Q: The target is a protein-tyrosine-phosphatase from Dreissena polymorpha.

Target sequence: MYPRLCEGKIHELHMQTAGACNVSPINMHLTTSSSDDLQVLPTELLSHLYIGDERHSTNAVSLNRVGITAILSVSTSGADKQFPEFVYKWIPIHDNVSENISAWFQEALLFIDFIRENGGKTLVHCKAGVSRSATICIAYLMVYKSFSLDQAFDFVQSKRSIVAPNLSFMQQLSEFERLLLATNTRSSYMTSSPSMTPLLTCAKTSEVSGQQGTLGNCFVF

Starting minibinder: MLEEMARLFDEFAEEFREARREEGAEETEEGEKIVKDKAFTALKKQMRPRVSIKELLDFAREYINR

Predicted starting complex, target first:
């Protein structure tokens, strides 16, 4: 039980949002707030985007408290327990160097943005909240905030210090960055007039059924 | 810069190899991949933000995954 969750000291902001979250698993009847609260609350990246681990995804009370309305699970097994108040999306990916996570970027990013457009908040999680979920969140920030890979990585790590996508995922993110630059998405769609739906438009024409990926050919950002 | 990254990477990799040996893990090709991934993560933490992600990935391509 040396959980990566406990390294959430960076999550001190979320301890305040819990307010009366003095109850923890080990002290349910004794009010305790520190490290147990950090294990209970996912990390806020944006007002509509949170990152966490499997324990966060199963704690409906905490998720409702921060206002999560959707759960994007990047894991080898879907959510074992699904709560009726959340919209669920599952990306079936192992945390290993052979996985093509970038094939899922378009679908994941559209989901997050769809939830945002409808006033909701998304939790992106995997088992440990270190590699898979971080990779998806970094990719999202690169599109939504026009961050470079360096900027997006540093931003996520500053909020959740244990973030460390595996080497292959980092390479896939680097390729995604090159794609975004090569397609002029930053100049055409991000700065002036395009609806936020260039991503959605591409996704609508991409009827992928979980095949390998498509990094770089249908994305319009 | 490349020499510094190579030295640090090798030091981290050896530390993780020793940790695995102390836990009784066998030295296999799969275990070596785990060591290299962990050493790269430690290198990245040590060198960021001074060194860009692109530079770190170029190092990985040239030195780790030749």
């Amino acid at each position: 039980m040396y959980p990566r969750l406990c390294e959430g000291k960076i999550h001190e902001l979320h301890m305040q949002t819990a307010g009366a979250c003095n109850v923890s698993p080990i002290n349910m009847h004794l009010t305790t707030s520190s490290s147990d609260d950090l294990q209970v609350l996912p990390t806020e990246l944006l007002s509509h985007l949170y990152i966490g681990d499997e324990r966060h995804s199963t704690n409906a009370v905490s998720l409702n408290r921060v206002g999560i309305t959707a759960i994007l699970s990047v894991s080898t097994s879907g959510a074992d327990k699904q709560f009726p108040e959340f919209v669920y999306k599952w990306i079936p990916i192992h945390d290993n160097v052979s996985e093509n996570i970038s094939a899922w970027f378009q679908e994941a990013l559209l989901f997050i943005d769809f939830i945002r457009e409808n006033g909701g908040k998304t939790l992106v999680h995997c088992k440990a909240g270190v590699s898979r979920s971080a990779t998806i969140c970094i990719a999202y920030l690169m599109v939504y905030k026009s961050f470079s890979l360096d900027q997006a990585f540093d931003f996520v790590q500053s909020k959740r210090s244990i973030v460390a996508p595996n080497l292959s995922f980092m390479q896939q993110l680097s390729e995604f960055e090159r794609l975004l630059l090569a397609t002029n998405t930053r100049s055409s769609y991000m700065t002036s007039s395009p609806s936020m739906t260039p991503l959605l438009t591409c996704a609508k024409t991409s009827e992928v059924s979980g095949q390998q990926g498509t990094l770089g050919n249908c994305f319009v950002f | 810069m490349l020499e510094e990254m190579a030295r640090l990477f090798d030091e981290f990799a050896e530390e993780f190899r020793e940790a695995r040996r102390e836990e009784g893990a066998e030295e296999t090709e799969e275990g070596e991949k785990i060591v290299k991934d962990k050493a790269f993560t430690a290198l990245k933490k040590q060198m960021r933000p001074r060194v860009s992600i692109k530079e770190l990935l170029d190092f990985a391509r040239e030195y780790i995954n030749r």

A: All structures and binding effects described here come from computation, not measurement.

Q: The first trial makes T28D in a binder loop and V35D in helix 2. Neither original residue has a lasting contact with the target. What happens?

A: The variant ranks worse than the starting design, which remains the current lead. Neither aspartate engages the target, so contacts do not explain the drop.

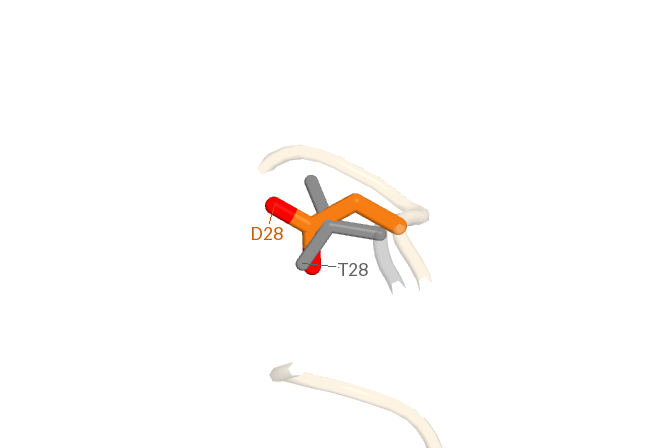
T28D, with the old binder laid onto the new pose, the old side chain gray and the new one orange; target residues, blue in close-ups, are too distant to appear. These views use one predicted model apiece and draw its polar contacts as dashes; only those that persist from model to model count as bonds in the text.

Q: What about K44Y with I53S? Binder K44, in helix 2, rests against target F153. I53, in helix 3, sits against target L149, D150, F153 and M170, and its backbone hydrogen-bonds to D150.

A: Predicted affinity decreases sharply, and the binder has no reliable placement. Small, polar serine probably covers that largely hydrophobic patch poorly, though the tyrosine may share the blame.

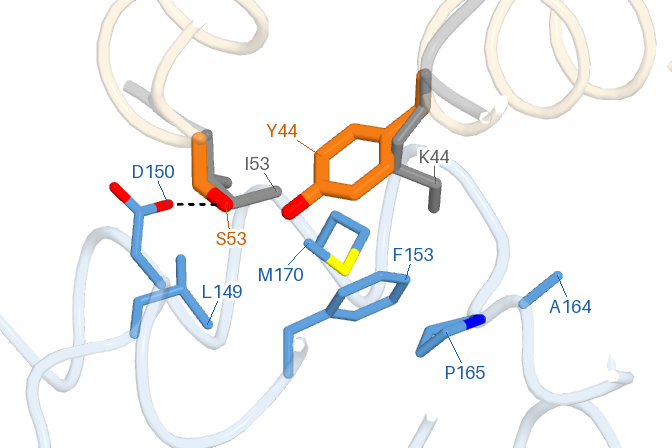
Binder I53S and K44Y with target L149, D150, F153, A164, P165 and M170.

Q: Next come R48K and L57V. The binder's loop residue R48 forms salt bridges with target D150 and D154, while L57, in helix 3, touches target M170 and Q171. How do these fare?

A: They rank far worse, leaving the binding geometry uncertain. Lysine keeps the charge and valine stays hydrophobic, but both are shorter than what they replace, so lost reach may matter at either site.

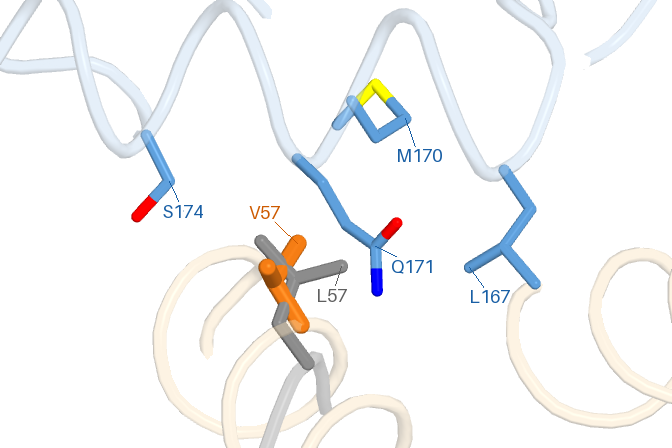
Binder L57V with target L167, M170, Q171 and S174.

Q: And Q46P with I53T? Binder Q46, in helix 2, has no stable target partner, while I53 covers the patch around target F153.

A: This pair underperforms badly in silico, with no dependable contacts to read. Proline may disrupt the helix, and threonine brings a hydroxyl to a mostly nonpolar surface. The trial cannot separate these effects.

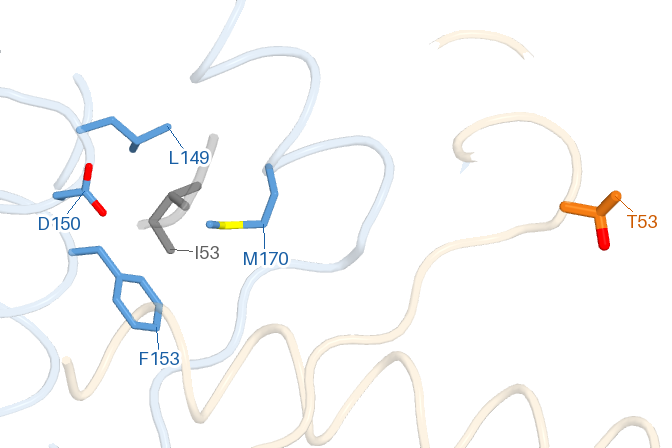
Binder I53T, laid onto the earlier design's pose, with target L149, D150, F153 and M170.

Q: Another trial combines S52V, L57I and A60M. The binder's loop residue S52 grazes target D150. In helix 3, L57 meets target M170 and Q171, and A60 meets L167. What is the result?

A: A large decrease in predicted affinity, without a trustworthy bound arrangement. All three new residues are hydrophobic, so shape may be the problem: isoleucine branches closer to the backbone than leucine, and methionine is much longer than alanine.

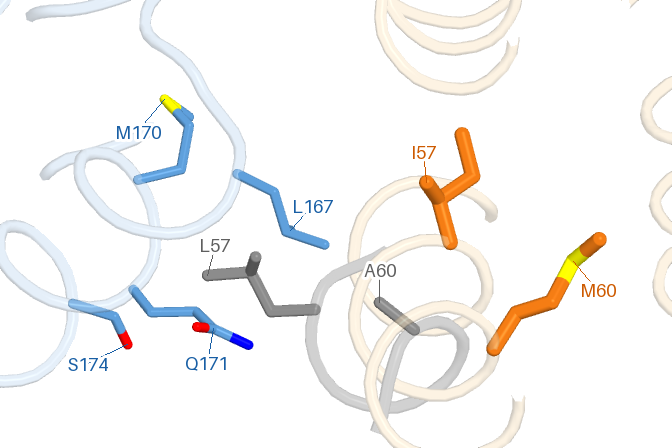
Binder L57I and A60M, laid onto the earlier design's pose, with target L167, M170, Q171 and S174.

Q: What of D37T, T41V and R48Q? In binder helix 2, D37 hydrogen-bonds to the backbone of target L167, and T41 brushes target A164. R48 pairs with the two target aspartates.

A: The design ranks far worse and cannot be placed with confidence. Glutamine cannot form salt bridges, and threonine may miss the backbone hydrogen bond, so two polar attachments could be weakened together.

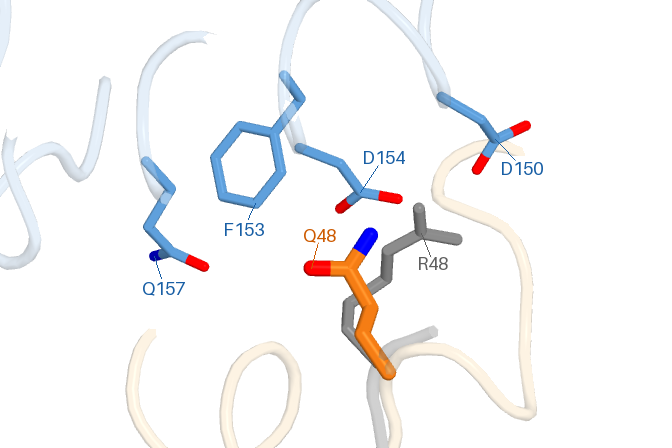
Binder R48Q, laid onto the earlier design's pose, with target D150, F153, D154 and Q157.

Q: D37N and I53S alter that same partner of the target's L167 backbone and the isoleucine over target L149, F153 and M170. How does that go?

A: It underperforms heavily in silico, and its contacts are unresolved. Both variants carrying I53S do badly, which casts suspicion on serine, but here the charge at binder position 37 is lost too.

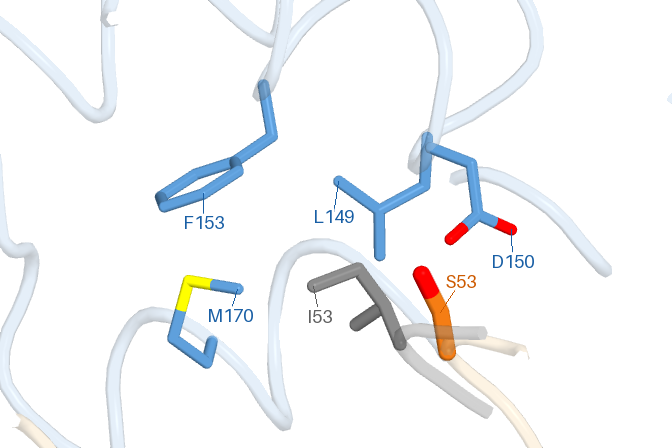
Binder I53S, laid onto the earlier design's pose, with target L149, D150, F153 and M170.

Q: Suppose the salt-bridging arginine and that isoleucine both become aromatic, through R48Y and I53Y?

A: Predicted affinity decreases steeply, and no convincing pose emerges. Tyrosine removes the positive charge facing the target's aspartates, and its ring may be too bulky at position 53. The starting design is still the current lead.

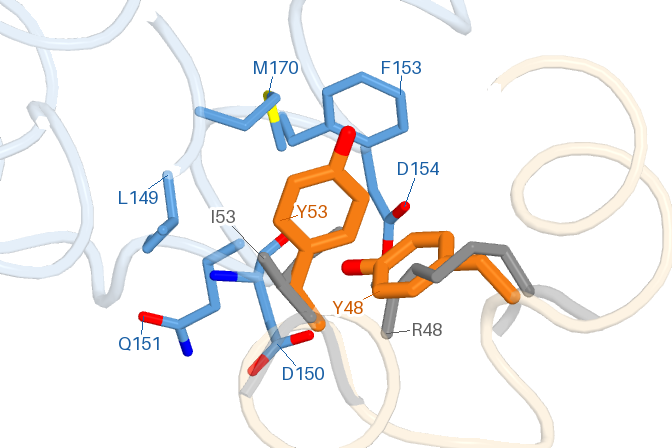
Binder I53Y and R48Y, laid onto the earlier design's pose, with target residues including L149, D150, F153, D154 and M170.

Q: Now take T28D, G31L and A60I. Binder T28 and G31, the latter in helix 2, make no consistent target contact, while A60 lies against target L167. Where does this rank?

A: It ranks better and becomes the current lead, carrying all three substitutions forward. The binder shifts, with I60 against target L167 and neither D28 nor L31 engaged. Isoleucine may cover L167 more fully, and replacing flexible glycine may steady the helix, but no single substitution can take the credit.

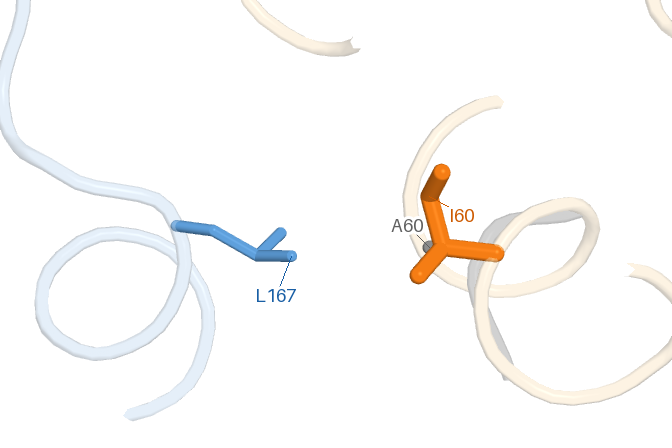
Binder A60I with target L167, the old binder laid onto the new pose.

Q: From there, what do R48Y, I53R and I60W do? Binder R48 bridges to target D150 and D154, I53 touches L149, D150 and M170, and I60 touches L167.

A: They rank far worse than the current lead, with no clear binding mode. Lost salt bridges, a charge on a largely nonpolar patch and an oversized ring are all plausible causes.

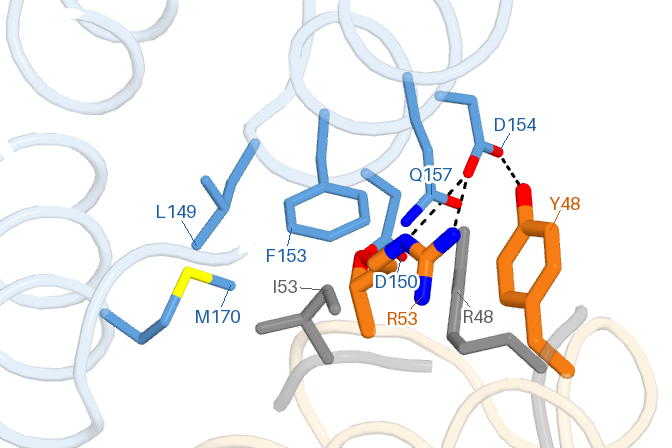
Binder I53R and R48Y with target L149, D150, F153, D154, Q157 and M170.

Q: How about L8F, F40V and I53L? Binder L8, in helix 1, has no regular target contact. F40, in helix 2, leans on target L167 and M170, and I53 on L149, D150 and M170.

A: The variant underperforms by a wide margin in silico, and its placement is unreliable. Valine may leave a gap where the ring sat, and leucine may not reproduce isoleucine's fit. An effect of F8 on the fold is also possible.

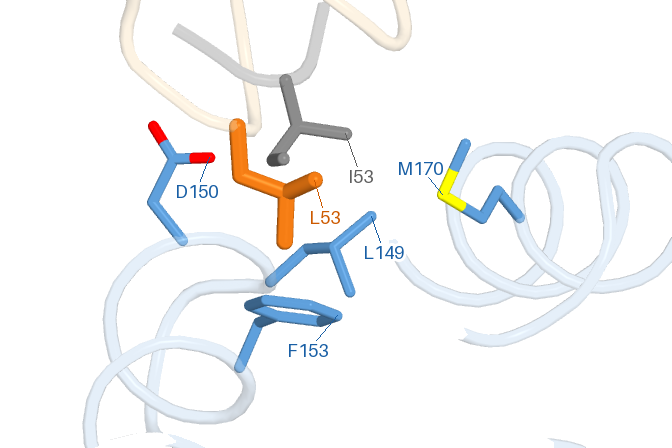
Binder I53L with target L149, D150, F153 and M170.

Q: V35D, T41K and K44R all fall in binder helix 2. V35 lacks a steady partner, T41 skims target A164, and K44 rests on target F153. What follows?

A: Predicted affinity increases, and all three enter the current lead. In a shifted pose, K41 meets target N166, while R44 lies against F153, A164 and P165 and hydrogen-bonds to the P165 backbone. D35 stays unengaged. The longer side chains probably reach this target loop better, and arginine's guanidinium group suits backbone carbonyls, though the individual contributions are unknown.

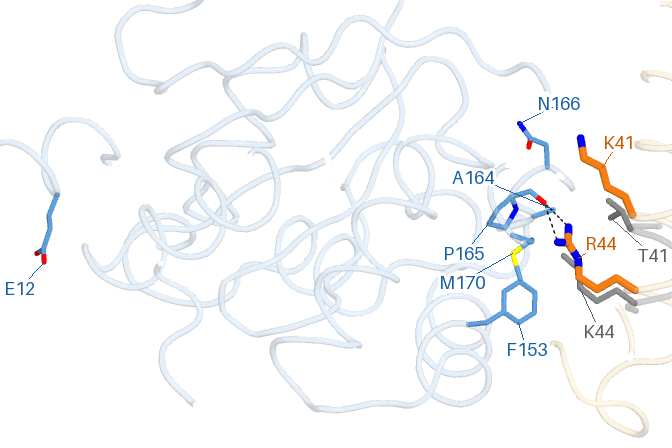
Binder K44R and T41K with target residues including F153, A164, P165 and N166.

Q: What happens with F40E and L57F? Binder F40 contacts target L167 and M170, and L57 contacts M170 and Q171.

A: The result ranks far worse, without a credible pose. Glutamate would put a charge against nonpolar side chains, and a rigid ring at position 57 may crowd the interface.

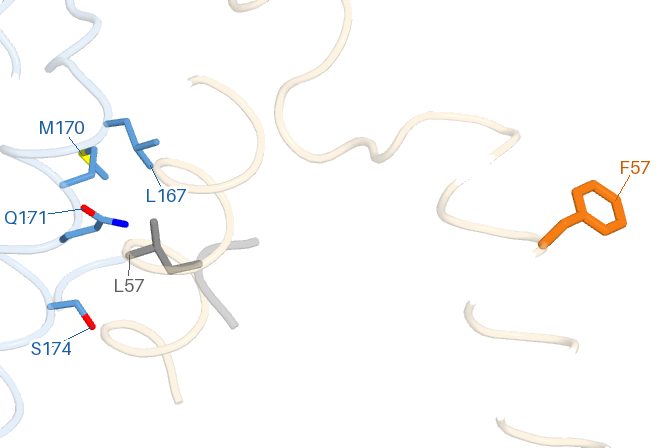
Binder L57F, laid onto the earlier design's pose, with target L167, M170, Q171 and S174.

Q: And E30D with R48E? Binder E30, in helix 2, only grazes target S98, while R48 still forms salt bridges with D150 and D154.

A: Predicted affinity decreases, so the current lead stands. D30 has no lasting contact, and E48 merely brushes target F153 and Q157. Binder R44 loses its packing against A164 and its hydrogen bond to P165, and L57 loses Q171. In exchange, binder D37 settles against L167, and S52 and the K54 backbone hydrogen-bond to D150. Repulsion between E48 and the target's aspartates is a likely cause of the decrease.

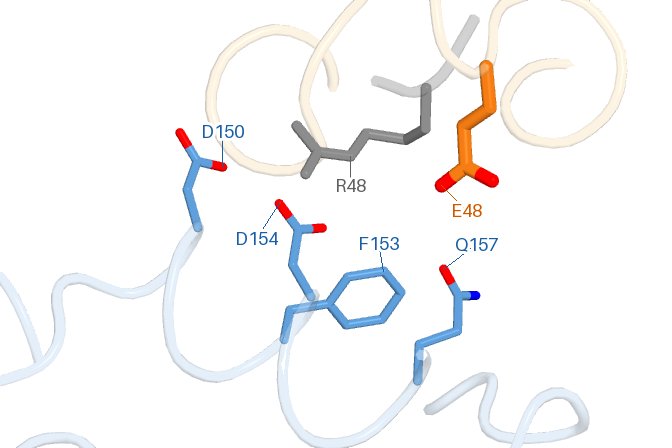
Binder R48E with target D150, F153, D154 and Q157.

Q: L8R and A19I change binder helix 1, where neither original residue holds a target contact. How does this compare?

A: It outperforms the current lead in silico and replaces it. Neither new residue engages the target, but the pose moves. Binder D37 trades packing against target N166 for L167, I53 gains D154, and R44 loses F153. R48 gives up its salt bridge to target D150 and gains a hydrogen bond to Q157. The benefit seems indirect, perhaps through the packing of the binder's helices, and the contacts do not establish its cause.

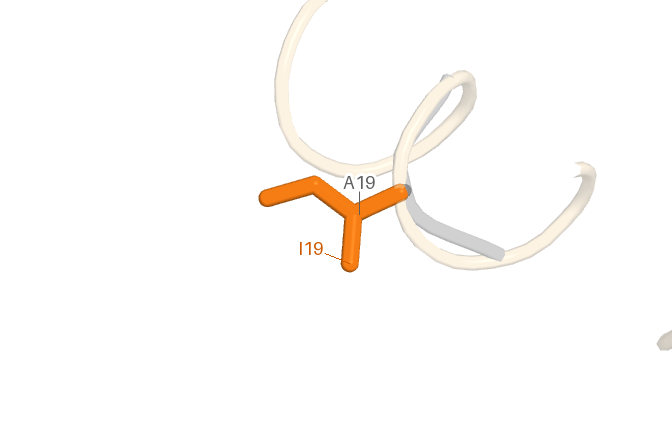
Binder A19I, the old binder laid onto the new pose, with no target residue near enough to draw.

Q: What about A6K, K38E and Y63K, in binder helices 1, 2 and 3 respectively? None of the original residues touches the target consistently.

A: This design ranks far worse, has no dependable placement and is not kept. Direct contacts offer no explanation, although the altered charges or the missing tyrosine might destabilize the binder's fold.

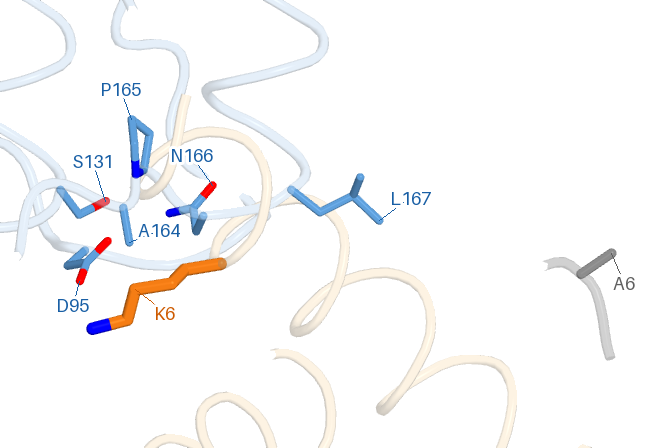
Binder A6K, laid onto the earlier design's pose, with target D95, S131, A164, P165, N166 and L167.

Q: Which design ranks best overall?

A: The one carrying L8R, A19I, T28D, G31L, V35D, T41K, K44R and A60I, which ranks far better than the start. It includes T28D and V35D, which underperform as a pair on the starting design, so a retained substitution is not necessarily helpful itself.

Its sequence: MLEEMARRFDEFAEEFREIRREEGAEEDEELEKIDKDKAFKALRKQMRPRVSIKELLDFIREYINR

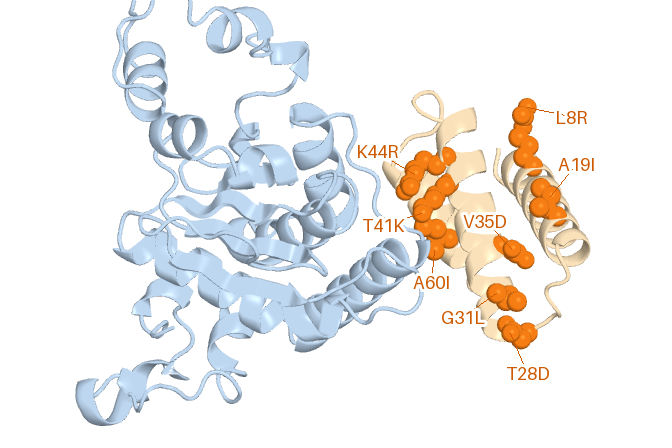
The whole final complex, with the target pale blue, the binder pale orange and side chains that differ from the start as orange spheres.

Q: What does this target want from a binder?

A: The predictions favor well-fitted hydrophobic side chains over target L149, F153, L167 and M170. In the best design, binder F40 and I60 cover L167 and M170, and I64 adds to L167. Binder L57 meets L149, D150 and M170, while I53 meets D150, F153 and D154.

Around that core, they favor polar side chains, most of them long. Binder D37 hydrogen-bonds to the target backbone at L167, and R44 does so at A164 and P165. Binder K41 and K54 lie against target N166 and D150, respectively, while R48, R61 and N65 hydrogen-bond to target Q157, S174 and Q171.

They disfavor every variant tried that replaces binder D37, F40, R48, I53 or L57, even conservatively, although each carries other substitutions too. The predictions thus favor keeping those residues, avoiding polar or charged replacements in the core and an acid at position 48, and treating positions away from the interface with care, since changes there can move the ranking either way.